The target is an acylphosphatase from a Thermoanaerobaculia bacterium, a member of a family of small enzymes that hydrolyze acyl phosphates. The site spans two helices, the neighboring strands and a loop, and the binder is a 115-residue nanobody.

Target sequence: MKTMSYRVTGRVQGVGFRAYVVRLARECGVVGWVRNDPDGTLAAEATGTDAALLSFAAGLRMGPPGAWVETLDAFVLNEVARSPRTDFAVED

Starting nanobody: EVQLVESGGGLVQAGESLRLSCAASGSTSGIAFMGWYRQPPGKQREGVAAISNKGTPHYAESVKGRFAISKANAKNTVYLQMNSLRPEDTAVYYCKVVEGLYDYWGQGTQVTVSS

Modelled complex:
């Protein structure tokens, strides 16, 4: 298991993206959080298996129908991770 | 690498139906999401519908109840059934697939709905 950090740019706030990411995370089987940042981007962290994290990243790159994803930046926070989280939630 | 072939666009009257298809070929084993976007005349490209590997559909509010997205996993093909078409659905429709960290776009197919 590992923990990934993500930053999503584009038309990604005010379009239902955070709720979409919560549903996506449950579908993929990852735990973590998502939030809107003041610079207009969306940030997320997710912990899961390599396969689950690839599916999660693909869902972020697709985005919900009201959004337009310009870029997705992804990087590893921890190569071998144990998350204390049991859910995926919006954080402010 | 993934290549996309779109089909099914055309000119129809309001209230009629069209079915779009988009077939993905090449290195398709990693495709995790497939979907449709549209660009109305003079407007920005917007999402219409998307479907995950698990078959979970997502729709723009403006098309819920009229459009249905589906996929044929064995063919790596996504379909958009468009019912009860309206003039405001007039747009170039684009297929998008996501494979790993890469996205791929079709060249677009024109849908024109006359009143």
């Amino acid at each position: 298991m590992k923990t990934m950090s993500y930053r999503v740019t584009g038309r990604v706030q005010g379009v239902g993206f955070r709720a979409y990411v919560v549903r996506l995370a449950r579908e993929c089987g990852v735990v973590g959080w998502v939030r809107n940042d003041p610079d207009g981007t969306l940030a997320a962290e997710a912990t899961g298996t390599d396969a689950a994290l690839l599916s999660f990243a693909a869902g972020l790159r697709m985005g919900p129908p009201g959004a337009w994803v310009e870029t997705l930046d992804a990087f590893v926070l921890n190569e071998v991770a144990r998350s204390p989280r049991t859910d995926f939630a919006v954080e402010d | 690498e993934v290549q996309l072939v779109e089909s099914g666009g055309g000119l129809v009257q309001a209230g009629e139906s069209l079915r779009l298809s988009c077939a993905a070929s090449g290195s398709t084993s990693g495709i995790a999401f497939m979907g449709w976007y549209r660009q109305p005349p003079g407007k920005q490209r917007e999402g219409v519908a998307a479907i995950s590997n698990k078959g979970t559909p997502h729709y723009a509010e403006s098309v819920k109840g009229r459009f249905a997205i589906s996929k044929a996993n064995a063919k790596n093909t996504v379909y958009l059934q468009m019912n009860s078409l309206r003039p405001e659905d007039t747009a170039v429709y684009y297929c998008k697939v996501v494979e790993g960290l890469y996205d791929y776009w079709g060249q677009g197919t024109q849908v024109t709905v006359s009143s």

All structures and binding effects here are computed predictions, not measurements. Residues are numbered sequentially along each chain, not by an antibody scheme. Every edit is to the nanobody, and each variant is compared with the parent, the best design so far.

Problem: What does Ser52Ile do in CDR2?

Solution: The variant scores below the parent. Ser52 hydrogen-bonds to the target's Glu27, which isoleucine's side chain cannot do. That loss may matter here, but the variant has no reliable pose to confirm it.

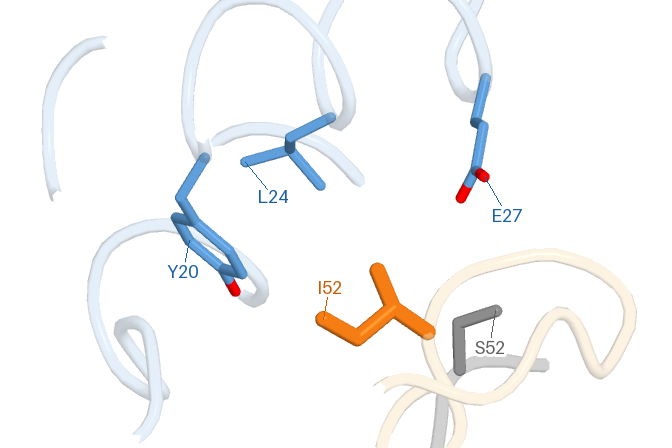
Ser52Ile with the target's Tyr20, Leu24 and Glu27; in close-ups, the old side chain is gray, the new one orange and target residues blue. Dashes in these pictures mark polar contacts in a single prediction; the text goes by what most predictions agree on, which may be fewer bonds.

Problem: How do Ser52Asp and His58Asn in CDR2 fare with Val98Leu in CDR3?

Solution: The modelled interface deteriorates. Aspartate could repel the target's Glu27, asparagine removes a ring lying against its Tyr20 and Pro65, and leucine enlarges a residue touching its Ala58, Arg61 and Met62. With the pose uncertain, any could be responsible.

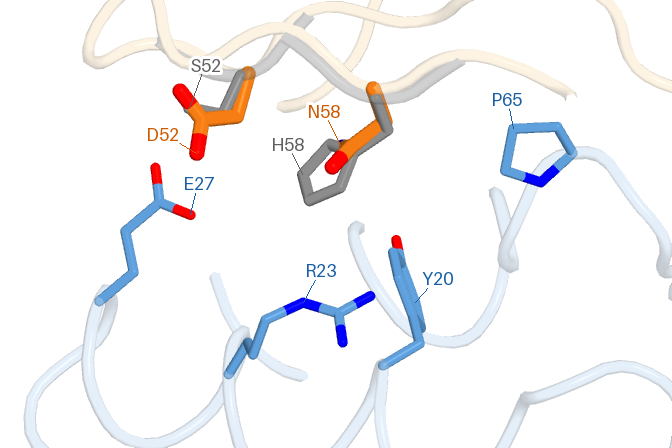
His58Asn and Ser52Asp, overlaid on the parent's pose, with the target's Tyr20, Arg23, Glu27 and Pro65.

Problem: What about Phe33Trp, Ser52Thr and Lys96Ser, one in each CDR?

Solution: Together they score below the parent and yield no dependable pose. Phe33 rests on the target's Leu24, Ala58, Gly59 and Met62, where tryptophan may be too bulky. Threonine keeps a hydroxyl, but serine lacks Lys96's reach toward the target's Arg61 and Met62.

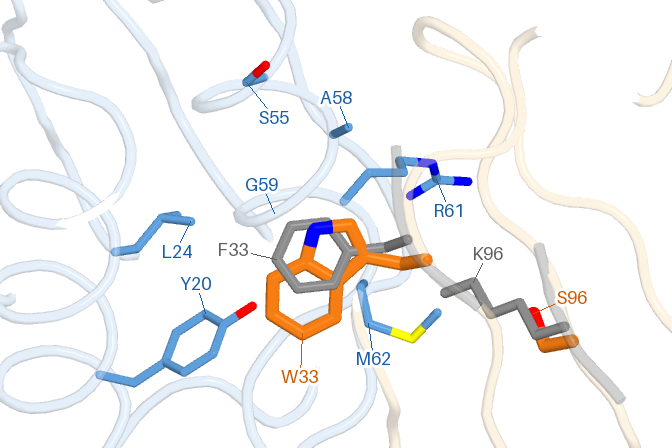
Phe33Trp and Lys96Ser with target residues including Leu24, Ala58, Arg61 and Met62.

Problem: Does Gly100Ala in CDR3 make a difference?

Solution: The modelled interface holds about level, and the parent stays. Gly100 only grazes the target's Ala58. In the variant, the backbones of Ala100 and the binder's Glu99 hydrogen-bond to the target's Arg61, while Lys96 loses its bond to that residue's backbone, apparently an even trade.

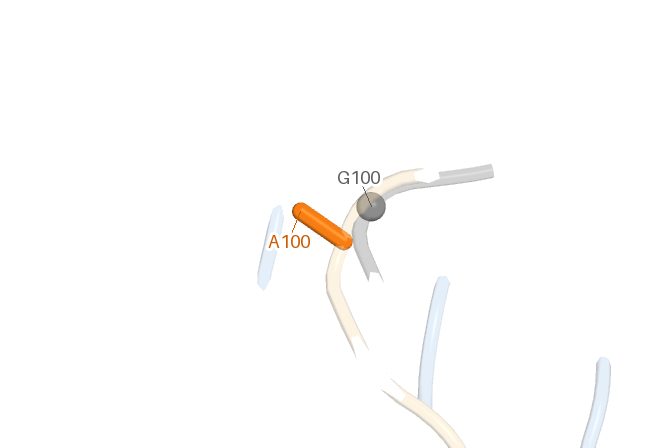
Gly100Ala, with no target residue near enough to draw.

Problem: What happens with Phe33Ser and Gly35Tyr in CDR1, plus Asp103Pro in CDR3?

Solution: This variant falls below the parent. Serine gives up Phe33's nonpolar surface, tyrosine adds bulk beside the target's Met62, and proline cannot keep Asp103's salt bridge to the target's Arg61. The model settles on no clear pose, so these remain possible causes.

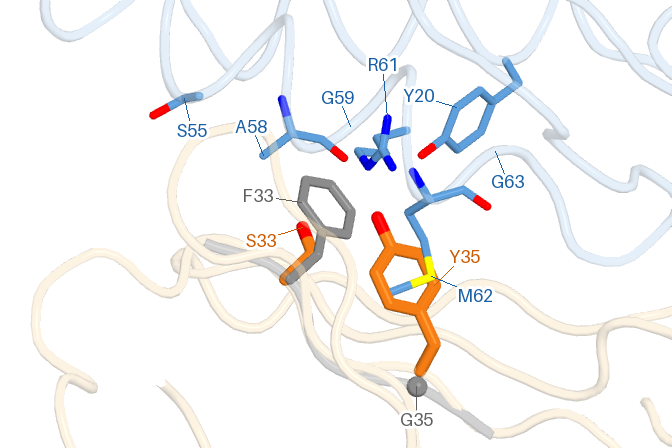
Phe33Ser and Gly35Tyr, overlaid on the parent's pose, with target residues including Ala58, Gly59 and Met62.

Problem: How does His58Phe in CDR2 compare?

Solution: The modelled interface improves greatly, and this variant becomes the parent. His58 lies against the target's Tyr20 and Pro65; phenylalanine keeps both and also reaches Arg23. A larger, nonpolar ring probably suits a surface formed by aromatic and proline rings and an arginine's long side chain.

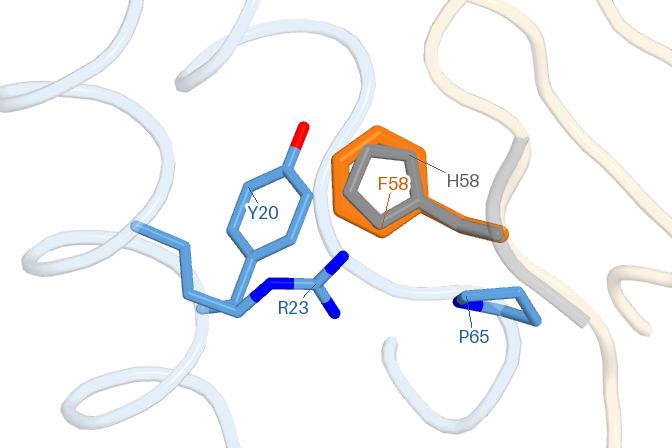
His58Phe with the target's Tyr20, Arg23 and Pro65.

Problem: What is the effect of Phe33Arg in CDR1?

Solution: It scores far below the parent. Arginine still touches the target's Ala58, Gly59 and Met62, loses Leu24 and gains a salt bridge with Glu27. The bridge probably fails to repay the cost of placing a charge against this largely nonpolar patch.

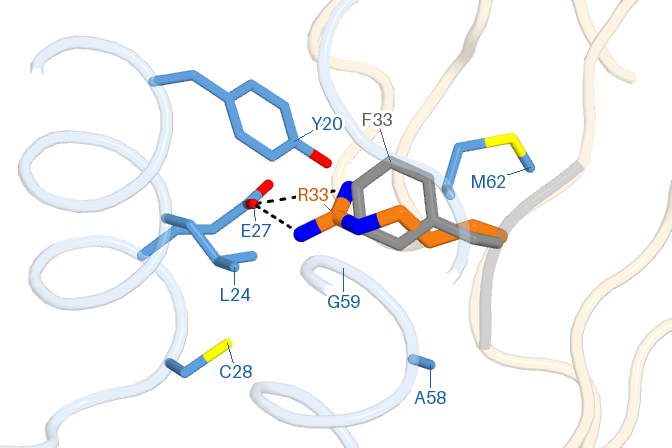
Phe33Arg with target residues including Leu24, Glu27, Ala58, Gly59 and Met62.

Problem: Where do Thr56Leu and Pro57Ile in CDR2, with Lys96Asp in CDR3, leave the design?

Solution: Far below the parent, and without a trustworthy pose. Leucine removes Thr56's hydrogen bond to the target's Glu27, isoleucine replaces a rigid proline that just brushes the target's Arg23, and aspartate reverses Lys96's charge. Their effects cannot be separated.

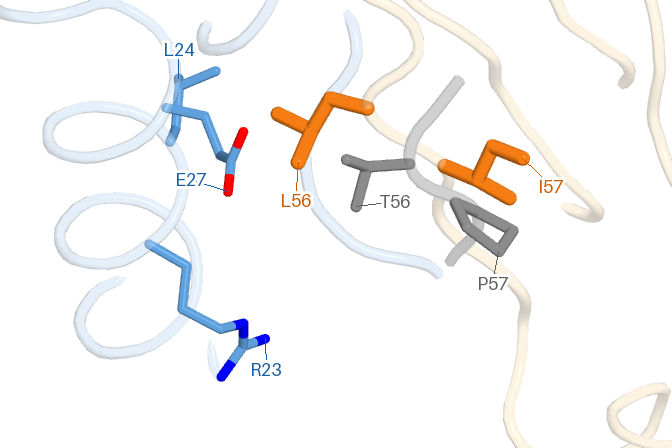
Thr56Leu and Pro57Ile with the target's Arg23, Leu24 and Glu27.

Problem: What comes of Ala50Val and Ser52Gly in CDR2, with Val98Pro in CDR3?

Solution: The variant scores about even with the parent and is not kept. Val50 adds the target's Pro65 to its Met62 contact, Pro98 keeps valine's partners, and Gly52 gives up the hydrogen bond to the target's Glu27. Meanwhile, the binder's Lys54 backbone bonds to Glu27, and its Phe33 trades Met62 for Cys28. The serine's bond appears dispensable in this setting.

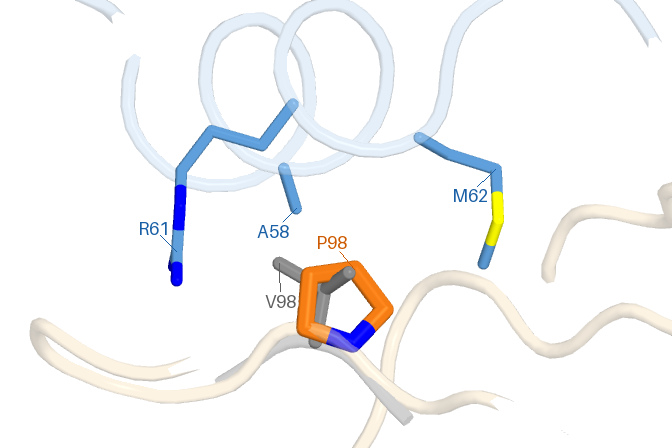
Val98Pro with the target's Ala58, Arg61 and Met62.

Problem: How do Ala32Arg and Phe33Tyr in CDR1 combine with Lys96Phe in CDR3?

Solution: The modelled interface deteriorates sharply, and placement becomes uncertain. Ala32 only skims the target's Ser55 and Ala58, while Phe33 and Lys96 both touch its Met62. All the replacements are larger, so crowding is plausible but unproven.

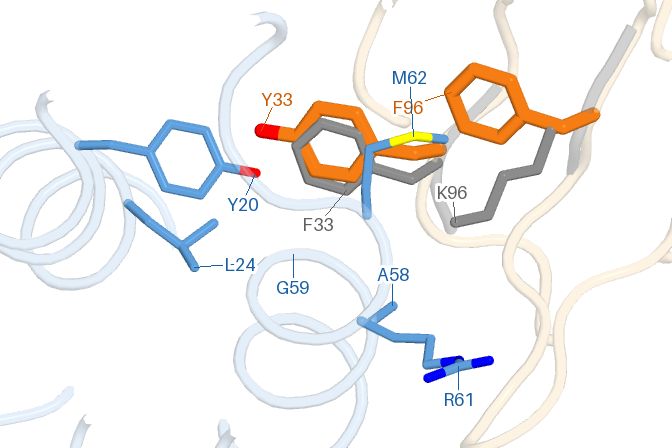
Phe33Tyr and Lys96Phe, overlaid on the parent's pose, with target residues including Leu24, Arg61 and Met62.

Problem: What does Leu101Tyr do in CDR3?

Solution: It scores above the parent and is carried forward alongside Phe58. Leucine touches the target's Leu72, whereas tyrosine also covers Ala57 and Ala74. The broad ring likely helps by spanning these nonpolar side chains where helix meets strand.

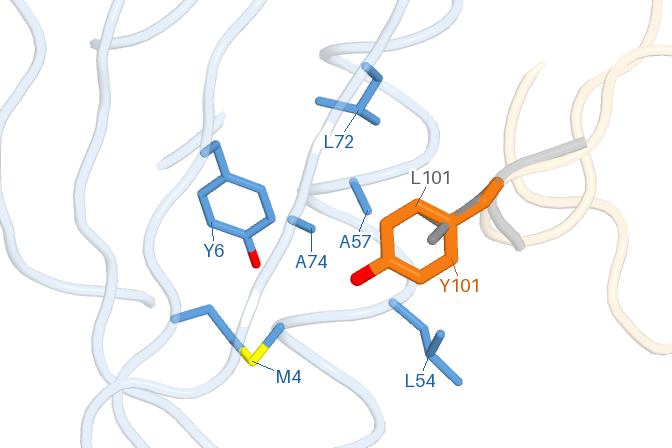
Leu101Tyr with target residues including Ala57, Leu72 and Ala74.

Problem: Does Asn53Ile in CDR2 change anything?

Solution: The modelled interface is essentially unchanged, so the parent remains. Neither side chain makes lasting contact with the target, which probably explains why exchanging polar for nonpolar matters little here.

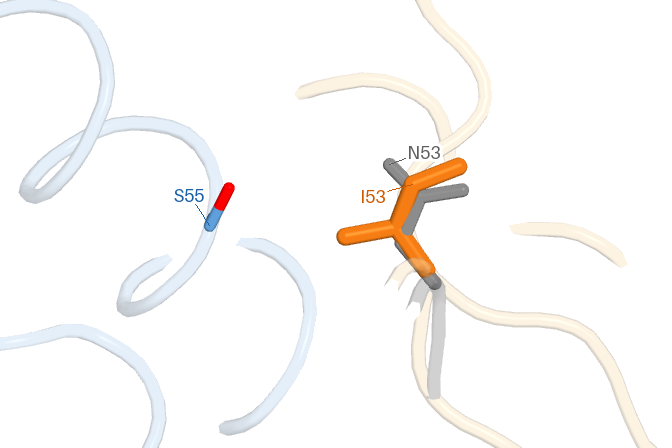
Asn53Ile with the target's Ser55.

Problem: And Tyr102Ser in CDR3?

Solution: It scores on a par with the parent and is set aside. Although next to the binder's Tyr101, position 102 does not steadily engage the target with either residue, so its ring seems to add little.

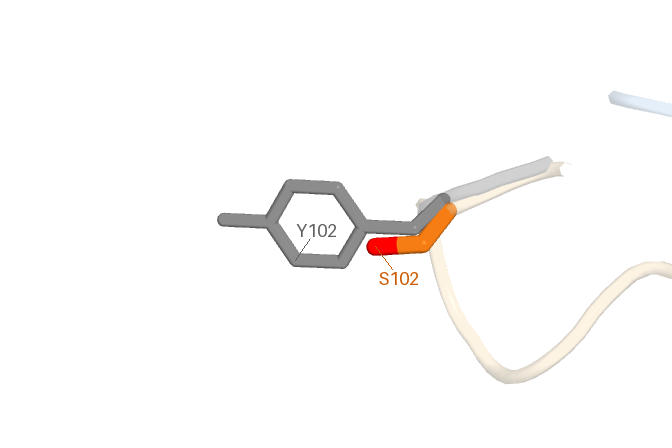
Tyr102Ser, with no target residue close enough to show.

Problem: What follows from Lys96Glu in CDR3?

Solution: The modelled interface deteriorates badly. Glutamate still touches the target's Met62 but loses lysine's hydrogen bond to the Arg61 backbone. That bond also vanished harmlessly with Gly100Ala, so the reversed charge is a likelier cause, perhaps through repulsion with the binder's Asp103.

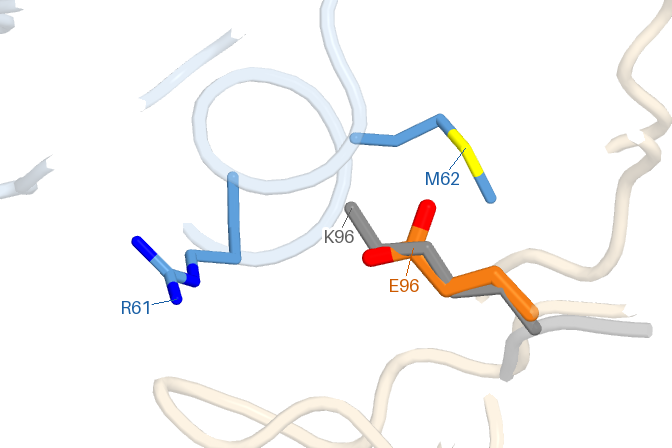
Lys96Glu with the target's Arg61 and Met62.

Problem: How do Ser52Lys and Lys54His in CDR2 fare with Gly100Arg in CDR3?

Solution: They score well below the parent, with no credible pose. The CDR2 edits replace residues that hydrogen-bond to the target's Glu27, and arginine adds bulk and charge where glycine lightly touches the target's Leu54, Ala57 and Ala58. Which edit matters is unresolved.

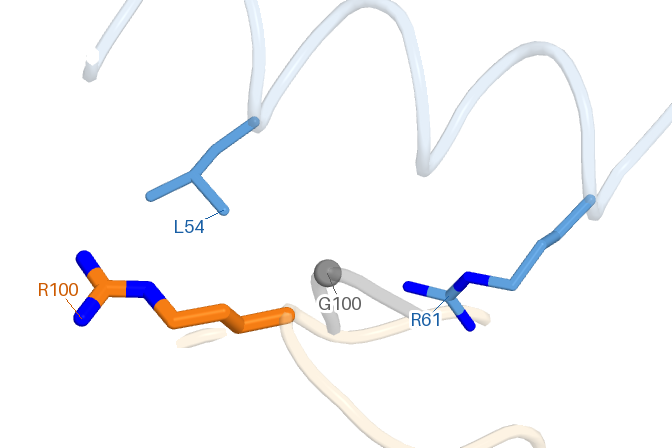
Gly100Arg with the target's Leu54 and Arg61.

Problem: What about Ala32Lys in CDR1, with Val98Ala and Tyr101Leu in CDR3?

Solution: The modelled interface deteriorates steeply. Ala98 loses the target's Met62 and Leu101 loses its Ala57. Lys32 now rests on the target's Ser55 and Ala58, and the binder's Gly100 gains a backbone bond to Ala58, but these do not compensate. Undoing the helpful tyrosine likely explains part of the drop.

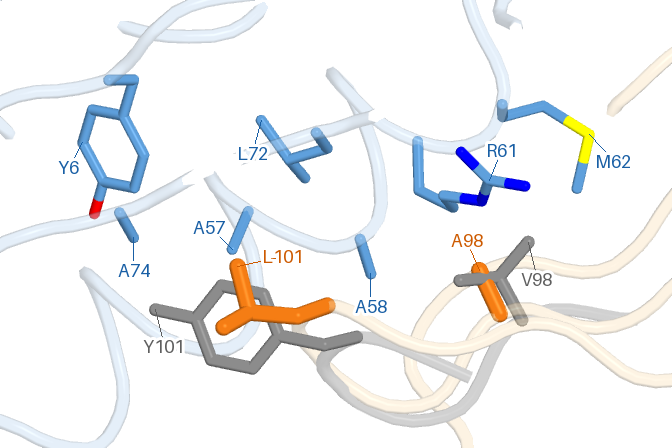
Tyr101Leu and Val98Ala with target residues including Ala57, Met62, Leu72 and Ala74.

Problem: What results from Phe33Ala in CDR1, with Ser52Asp and Tyr59Phe in CDR2?

Solution: The variant lands far below the parent, its pose undetermined. Alanine may leave a gap over the target's nonpolar patch, and aspartate again risks repelling its Glu27. Tyr59 has only marginal contact with the target's Pro65, though its edit cannot be cleared.

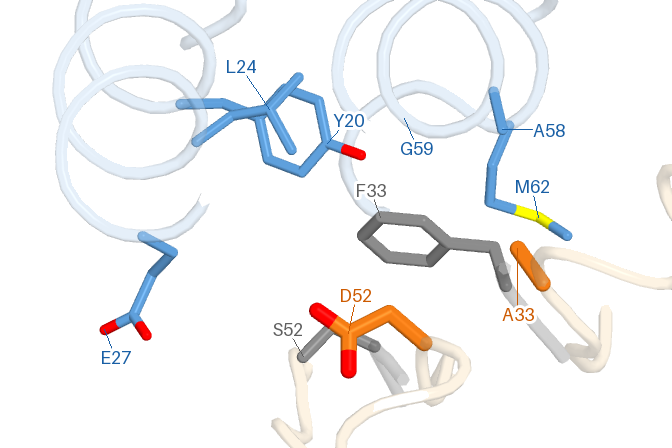
Phe33Ala and Ser52Asp with target residues including Leu24, Glu27 and Met62.

Problem: How does Phe33Ile in CDR1 combine with Ser52Ile and Asn53Ile in CDR2?

Solution: The modelled interface improves, making this the new parent. Ile33 keeps the target's Ala58, Gly59 and Met62 but releases Leu24. Ile52 now lies against that leucine, along with Tyr20, Arg23 and Glu27. Ile53 touches the target's Cys28 and Ser55, and its backbone and that of Lys54 hydrogen-bond to Glu27. The binder's Lys54 and Lys96 lose their side-chain bonds, and its Ala50 leaves Met62.

Alone, in earlier parents, Ser52Ile scored lower and Asn53Ile made no difference. The smaller residue at 33 may make room for Ile52, but no variant isolates that effect.

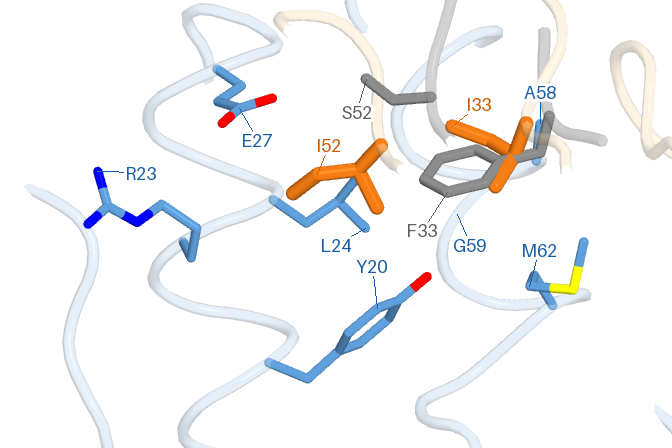
Phe33Ile and Ser52Ile with target residues including Tyr20, Arg23, Leu24, Glu27 and Met62.

Problem: What does Gly55Pro do in CDR2?

Solution: It scores far below the parent. Glycine's faint contact with the target's Glu27 disappears, Ile52 loses the target's Arg23 and Glu27, and Ile33 loses Gly59, despite new hydrogen bonds from the binder's Thr56 and Lys96. Proline's constrained backbone probably reshapes the loop.

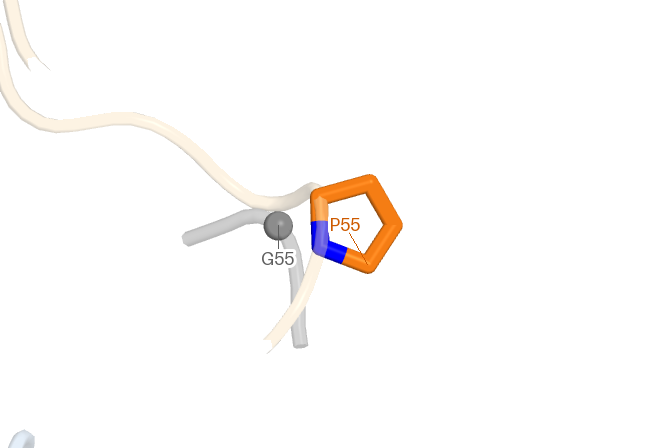
Gly55Pro, with no target residue within drawing range.

The best design overall carries Phe33Ile, Ser52Ile, Asn53Ile, His58Phe and Leu101Tyr. It scores far above the starting nanobody, and its interface is predicted with confidence.

Final sequence: EVQLVESGGGLVQAGESLRLSCAASGSTSGIAIMGWYRQPPGKQREGVAAIIIKGTPFYAESVKGRFAISKANAKNTVYLQMNSLRPEDTAVYYCKVVEGYYDYWGQGTQVTVSS

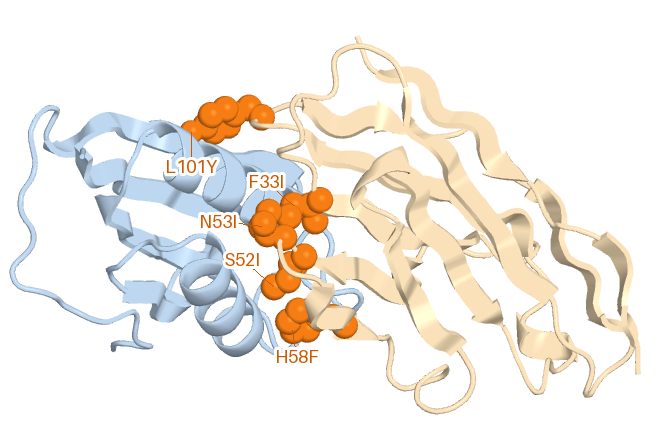
The final complex, with the target pale blue, the binder pale orange and side chains that differ from the start as orange spheres.

For this target, the predictions favor broad nonpolar coverage, most clearly from aromatic rings at binder positions 58 and 101. Phe58 covers the target's Tyr20, Arg23 and Pro65, and Tyr101 covers its Leu54, Ala57, Leu72 and Ala74. Between them, isoleucines at 33, 52 and 53 are favored as a set. The binder's Val98 and Lys96 rest on the target's Met62, while framework residues Tyr37, Arg45 and Trp105 meet its Trp68.

Polar contacts complete the modelled interface: the CDR2 backbone and Thr56 hydrogen-bond to the target's Glu27, the Gly100 backbone to its Ala58, and Tyr37 to its Met62 backbone, while Asp103 pairs with its Arg61. The predictions disfavor arginine at binder position 33, an acidic residue at 96 and proline at 55. Charged residues at 52 also look risky, though they appear only alongside other edits.